# Nanobody mutants against a RelE/StbE family toxin

The target was a type II toxin-antitoxin system mRNA interferase toxin of the RelE/StbE family, from Bacteroidota.

Target sequence: MHMYSIEFTRNALKSLKKIDLVYQRLIIEKIEALQINPHESGNVKALKGVSGYYRLRVADYRVIYELNNNMLVILIIDINHRKDVYR

Starting nanobody, numbered sequentially: QVQLQESGGGLVQPGGSLRLSCAASGFIFSSYAMGWVRQAPGEGREWVSAIRAGTGETYYADSVKGRFTIARDNVKNTLYLLMDSLKSDDTAVYYCARALTFNPDSLDDYFYWGQGTQVTVSS

All structures and outcomes here were computed predictions, and nothing was measured in a laboratory.

## 1. Position 31

The first mutant changed S to A at position 31, in CDR1. The serine had hydrogen bonded to target Q35 and the backbone of target Y4, while its own backbone paired with that of target I6.

The modelled interaction got weaker, and the starting design remained the baseline. The mutant could not be placed reliably on the target, perhaps because alanine gave up the hydroxyl without offering extra packing surface.

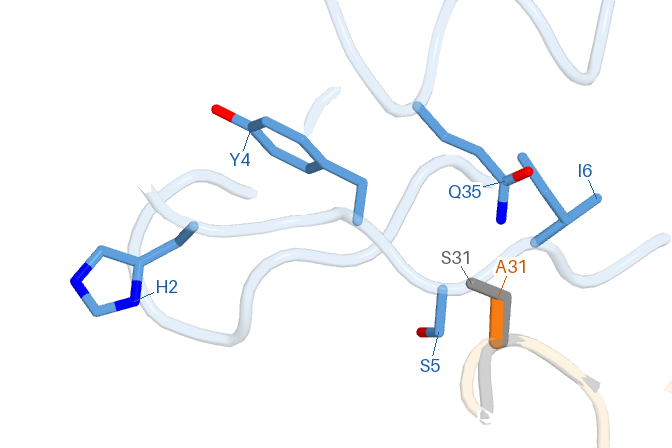
S to A at position 31 beside target Y4, I6 and Q35, with the old side chain in gray, the new one in orange and target residues in blue. Only one of the repeated predictions is pictured each time, with dashes for its possible hydrogen bonds; some don't hold up in repeat predictions, and the text doesn't count them.

## 2. Positions 102 and 111

Two CDR3 mutations came together: F to Y at position 102 and F to L at position 111. Binder F102 had rested against target E7, and F111 against target L16, K17 and Q24.

The pair performed about like the baseline in silico and was not kept. Y102 still met target E7, while L111 packed against target K17 alone, suggesting some tolerance for a smaller hydrophobic residue.

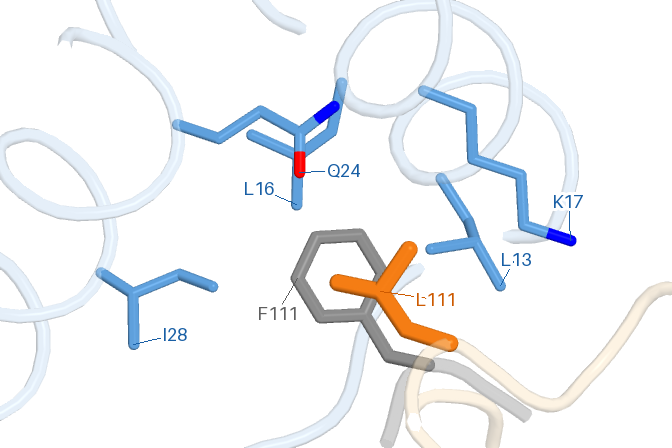
F to L at position 111, with target L16, K17 and Q24.

## 3. Positions 101 and 102

This mutant combined T to L at position 101 with F to L at position 102. The threonine had contacted target R10 and L13, and the phenylalanine target E7.

By the model, it was less likely to bind, and both mutations were dropped. No dependable arrangement emerged. Leucine may have crowded position 101, though its effect could not be separated from its neighbor's.

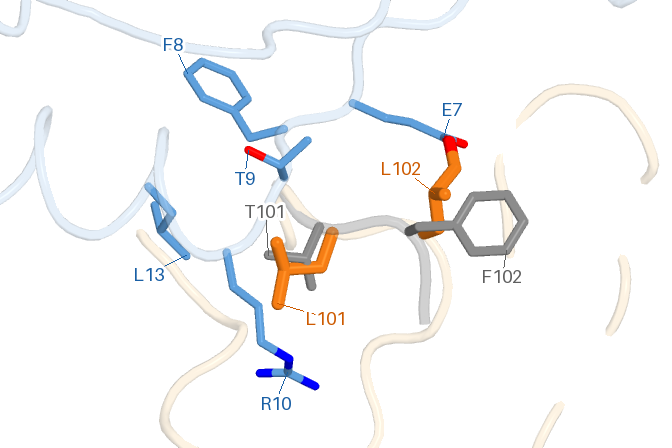
T to L at position 101 and F to L at position 102, with target E7, R10 and L13.

## 4. Position 32

The mutation was Y to R at position 32. Binder Y32 had lain against target I6 and E32, hydrogen bonding to the latter.

The modelled interface deteriorated sharply, so the tyrosine stayed. Despite the nearby glutamate, the model found no convincing complex. Possibly a second long, positive side chain fitted poorly where binder R98 already paired with target E32.

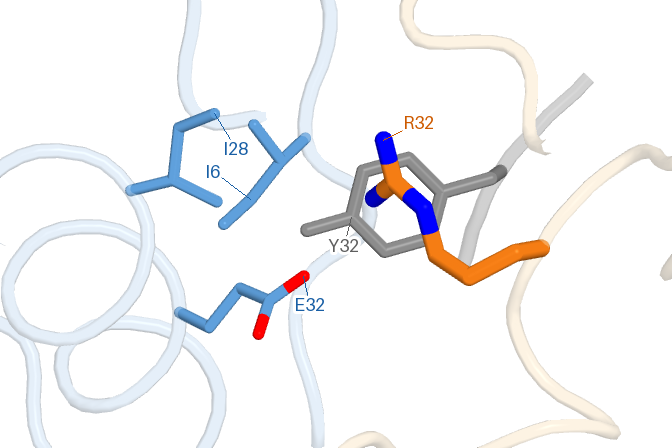
Y to R at position 32, with target I6, I28 and E32.

## 5. Positions 31, 32 and 111

The mutations were S to L at position 31, Y to F at position 32 and F to Y at position 111. S31 had bonded to target Y4, I6 and Q35, Y32 had met target I6 and E32, and F111 target L16, K17 and Q24.

This mutant underperformed in silico and was set aside. Its placement was uncertain. Phenylalanine lacked the hydroxyl that had bonded to target E32, but no single mutation could be blamed.

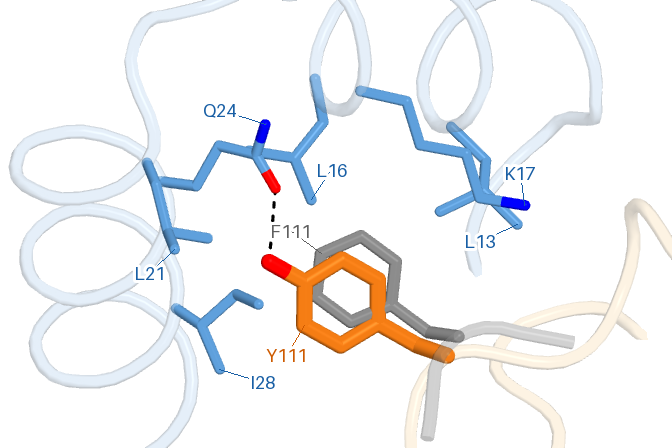
F to Y at position 111, with target L16, K17, Q24 and I28.

## 6. Positions 31, 106 and 111

This mutant carried S to L at position 31, S to Q at position 106 and F to Y at position 111. S31 had bonded to target Y4, I6 and Q35, S106 had lacked a consistent partner, and F111 had touched target L16, K17 and Q24.

The modelled interface improved, and the mutant became the baseline. L31 lay along target M3, Y4 and S5, and Q106 reached target R10. Y111 packed against target K17 and I28 and hydrogen bonded to target Q24. Binder Y32 gained a hydrogen bond to target Q35 but lost its packing with target I6.

Leucine's nonpolar surface plausibly made up for serine's hydrogen bonds, while tyrosine added a polar contact without sacrificing the ring. Mutant 5 shared both mutations, however, so keeping Y32, adding Q106 or both apparently mattered.

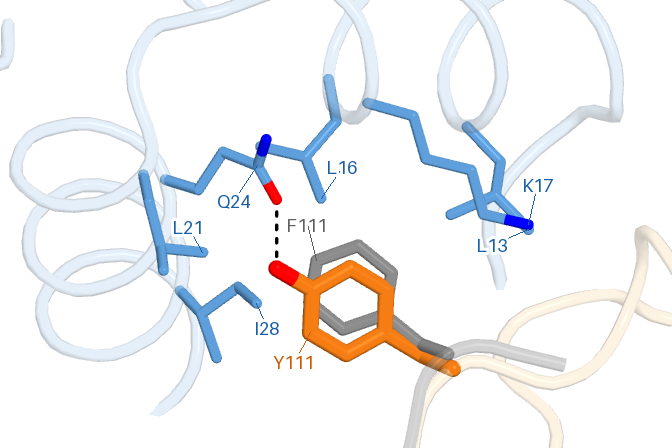
F to Y at position 111, beside target K17, Q24 and I28.

## 7. Positions 31, 109 and 111

The mutations were L to N at position 31, D to G at position 109 and Y to L at position 111. L31 had covered target M3, Y4 and S5, D109 had formed a salt bridge with target R10, and Y111 had engaged target K17, Q24 and I28.

Binding became far less likely, by the model, and the baseline stood. No trustworthy structure resulted. Removing a charge and trimming two packing surfaces at once may have been too costly.

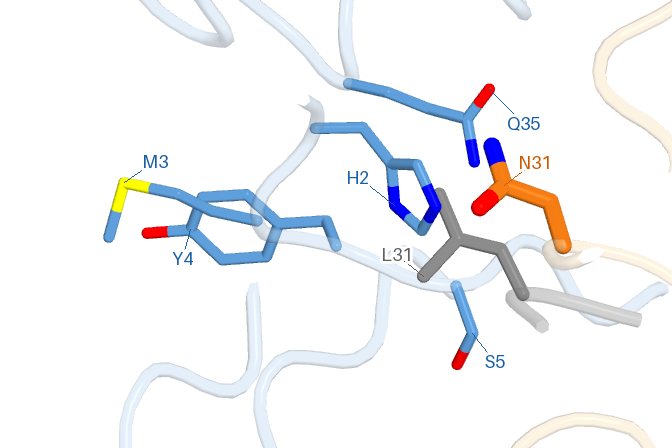
L to N at position 31, with target M3, Y4 and S5.

## 8. Positions 101 and 106

T to M at position 101 was paired with Q to D at position 106. Both old residues had leaned on target R10.

The modelled interaction got much weaker, and neither mutation was retained. The model did not settle on a binding geometry. Aspartate might have been expected to suit an arginine, but its shorter reach or methionine's bulk could have outweighed that attraction.

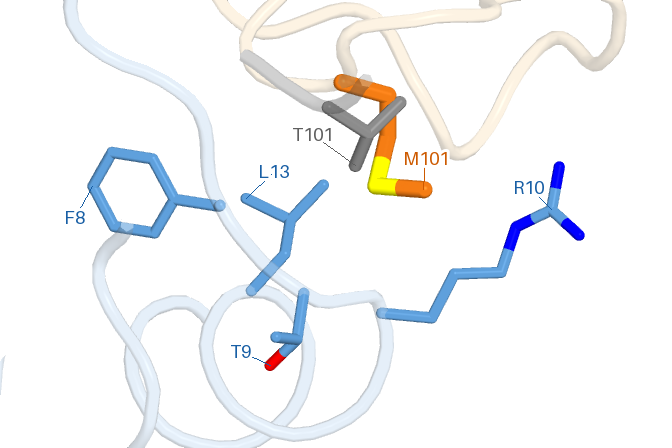
T to M at position 101, with target F8, T9, R10 and L13.

## 9. Position 102

The mutation was F to R at position 102, where the ring had packed against target E7.

This mutant outperformed the baseline in silico by a wide margin and replaced it. R102 also packed against target E7, and binder Y32 regained contact with target I6. A positive side chain probably suited the acidic neighbor better than a nonpolar ring, although no salt bridge appeared and the contacts only partly explained so large a gain.

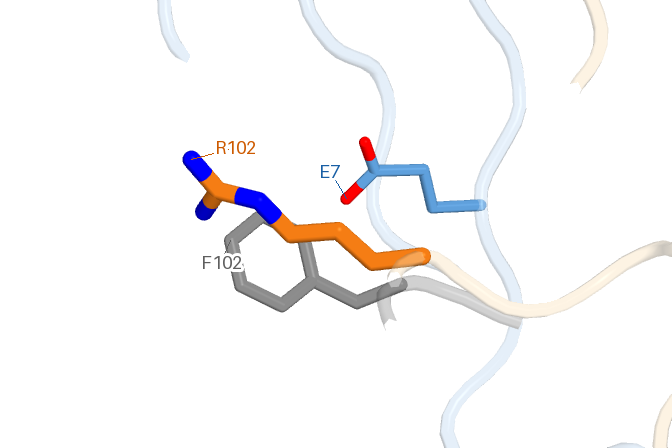
F to R at position 102, with target E7.

## 10. Position 111

This mutant changed Y to N at position 111. The tyrosine had nestled among target K17, Q24 and I28, with a hydrogen bond to Q24.

The modelled interface deteriorated severely, and Y111 was kept. N111 only grazed target I28. Binder Y32 lost its contacts with target I6 and Q35, and binder T101 its packing with target R10. Asparagine was probably too short and polar for this patch, and its effect seemed to spread across the interface.

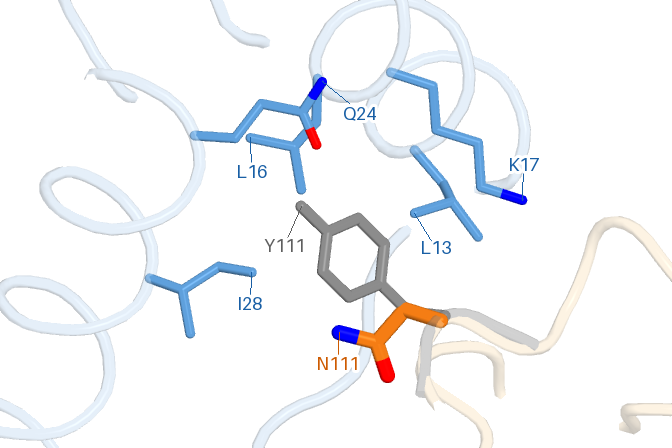
Y to N at position 111, with target K17, Q24 and I28.

## 11. Positions 31, 102 and 111

The mutations were L to W at position 31, R to K at position 102 and Y to W at position 111. L31 had touched target Y4 and S5, R102 target E7, and Y111 target K17, Q24 and I28.

The model rated this mutant less likely to bind, leaving the baseline unchanged. W31 additionally reached target H2, K102 stayed on target E7, and W111 met target Q24, R25 and I28 without tyrosine's hydrogen bond. Binder T101 gained packing with target F8, and binder Y112 a hydrogen bond to target E32. However, binder I28 left target M3, and binder Y32 lost its packing with target I6 and its bond to target E32. The bulky rings may have shifted the fit.

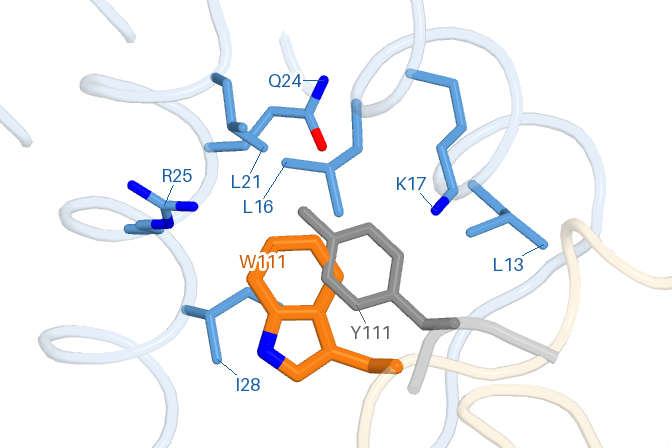
Y to W at position 111, with target K17, Q24, R25 and I28.

## 12. Positions 31, 98 and 109

This mutant combined L to V at position 31, R to S at position 98 and D to L at position 109. L31 had contacted target Y4 and S5, while R98 and D109 had formed salt bridges with target E32 and R10, respectively.

It underperformed heavily in silico and was discarded. V31 packed against target I6 and Q35, with a backbone hydrogen bond to I6. S98 had no lasting contact, and L109 lay against target R10 and L13. Among other shifts, binder R52 paired with target E7, and binder I28 moved from target M3 to E32 and Q35. Losing both original salt bridges probably outweighed these gains.

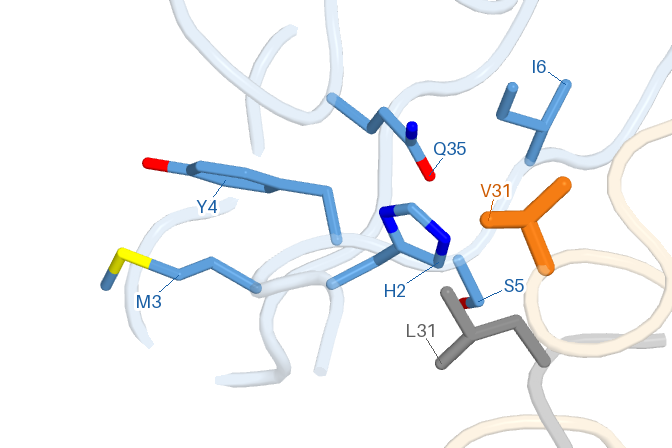
L to V at position 31, with target Y4, S5, I6 and Q35.

## 13. Positions 32 and 103

Y to T at position 32 came with N to D at position 103. Binder Y32 had touched target I6 and hydrogen bonded to target E32 and Q35, while N103 had made a backbone hydrogen bond to target R10.

The modelled interaction got stronger, making this the new baseline. T32 had no persistent target contact, and D103 kept the backbone bond, so the contacts did not explain the gain. Extra negative charge near target R10 may have helped, but neither mutation was tested alone.

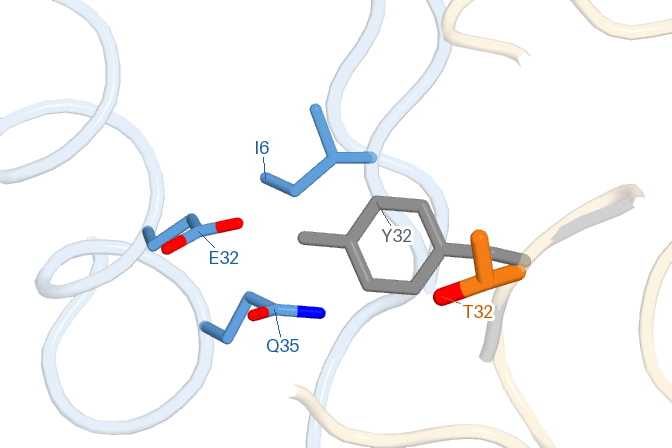
Y to T at position 32, with target I6, E32 and Q35.

## 14. Positions 101, 105 and 111

The mutations were T to F at position 101, D to G at position 105 and Y to L at position 111. T101 had lightly brushed target F8, T9, R10 and L13, D105 had formed a salt bridge with target R10, and Y111 had engaged target K17, Q24 and I28.

By the model, the mutant was much less likely to bind, and it was not kept. It had no well-defined position on the target. Crowding at position 101, the lost charge and the missing tyrosine could each have contributed.

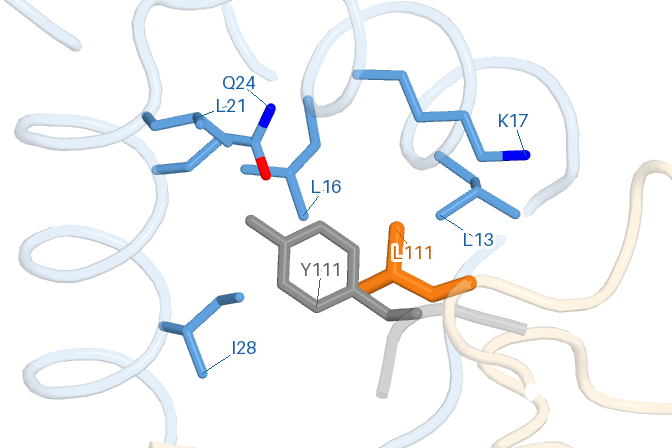
Y to L at position 111, with target K17, Q24 and I28.

## 15. Positions 31, 101 and 109

This mutant carried L to V at position 31, T to Q at position 101 and D to L at position 109. L31 had rested on target M3 and S5, T101 had skimmed target F8, T9, R10 and L13, and D109 had paired with target R10.

The modelled interface deteriorated greatly, and the baseline held. The prediction was too uncertain to show new contacts. Enlarging residue 101 and neutralizing residue 109 were again plausible causes.

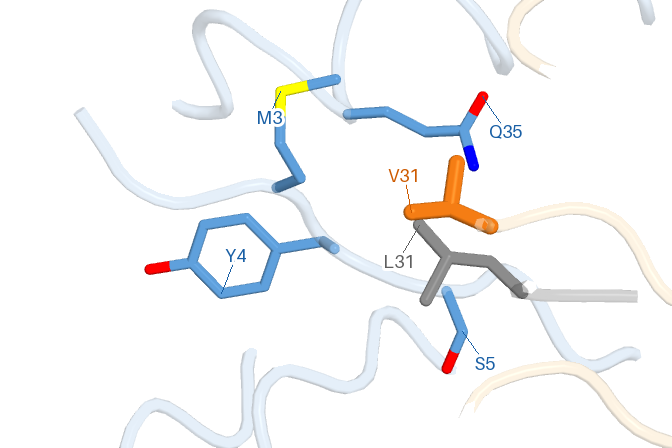
L to V at position 31, with target M3, Y4 and S5.

## 16. Positions 98 and 103

R to Y at position 98 was combined with D to E at position 103. R98 had formed a salt bridge with target E32, and D103 a backbone hydrogen bond to target R10.

The modelled interaction became far weaker, and both mutations were dropped. Y98 hydrogen bonded to target E32, and E103 kept the backbone bond. Binder R52 and R102 gained salt bridges to target E7, and binder L31 touched target Y4. Since position 103 kept its charge and contact, losing the R98 salt bridge seemed the likelier cause.

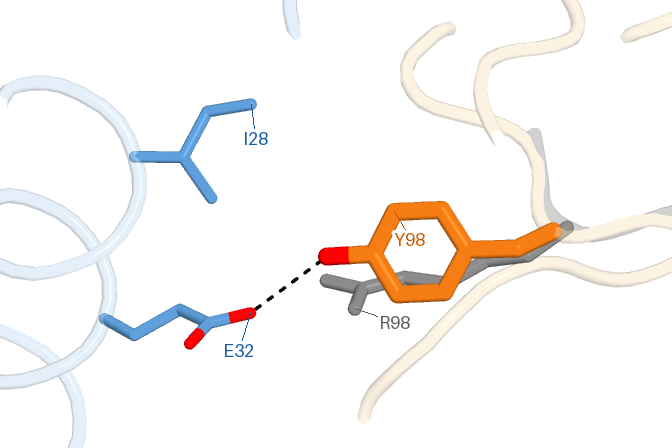
R to Y at position 98, with target I28 and E32.

## The best design and what the predictions favored

Mutant 13 was the best overall and, by the model, far more likely to bind than the start. It carried L31, T32, R102, D103, Q106 and Y111, and its interface was predicted with confidence.

Final sequence: QVQLQESGGGLVQPGGSLRLSCAASGFIFSLTAMGWVRQAPGEGREWVSAIRAGTGETYYADSVKGRFTIARDNVKNTLYLLMDSLKSDDTAVYYCARALTRDPDQLDDYYYWGQGTQVTVSS

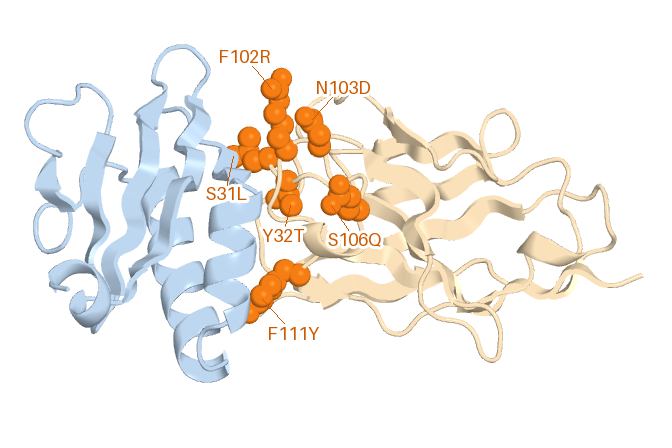
The final complex, with the target in pale blue, the binder in pale orange and side chains that differ from the start as orange spheres.

The predictions favored a CDR3 that complemented the target's charges: R98 against target E32, R102 beside target E7, and D103, D105 and D109 around target R10, where Q106 also packed. Of the retained mutations, only the arginine at position 102 was shown to help alone. Binder L100 and D108, never mutated, supplied backbone hydrogen bonds to target F8 and K17.

For packing, the preferred binder residues were tyrosine at position 111, against target K17, Q24 and I28, and leucine at position 31, near the target's N terminus. Position 32 did not need a ring.

The predictions argued against alanine at binder position 31, arginine at 32 and a short polar residue at 111. They also disfavored every mutant that enlarged binder T101 or removed the charge of R98, D105 or D109, although those mutations always came with others.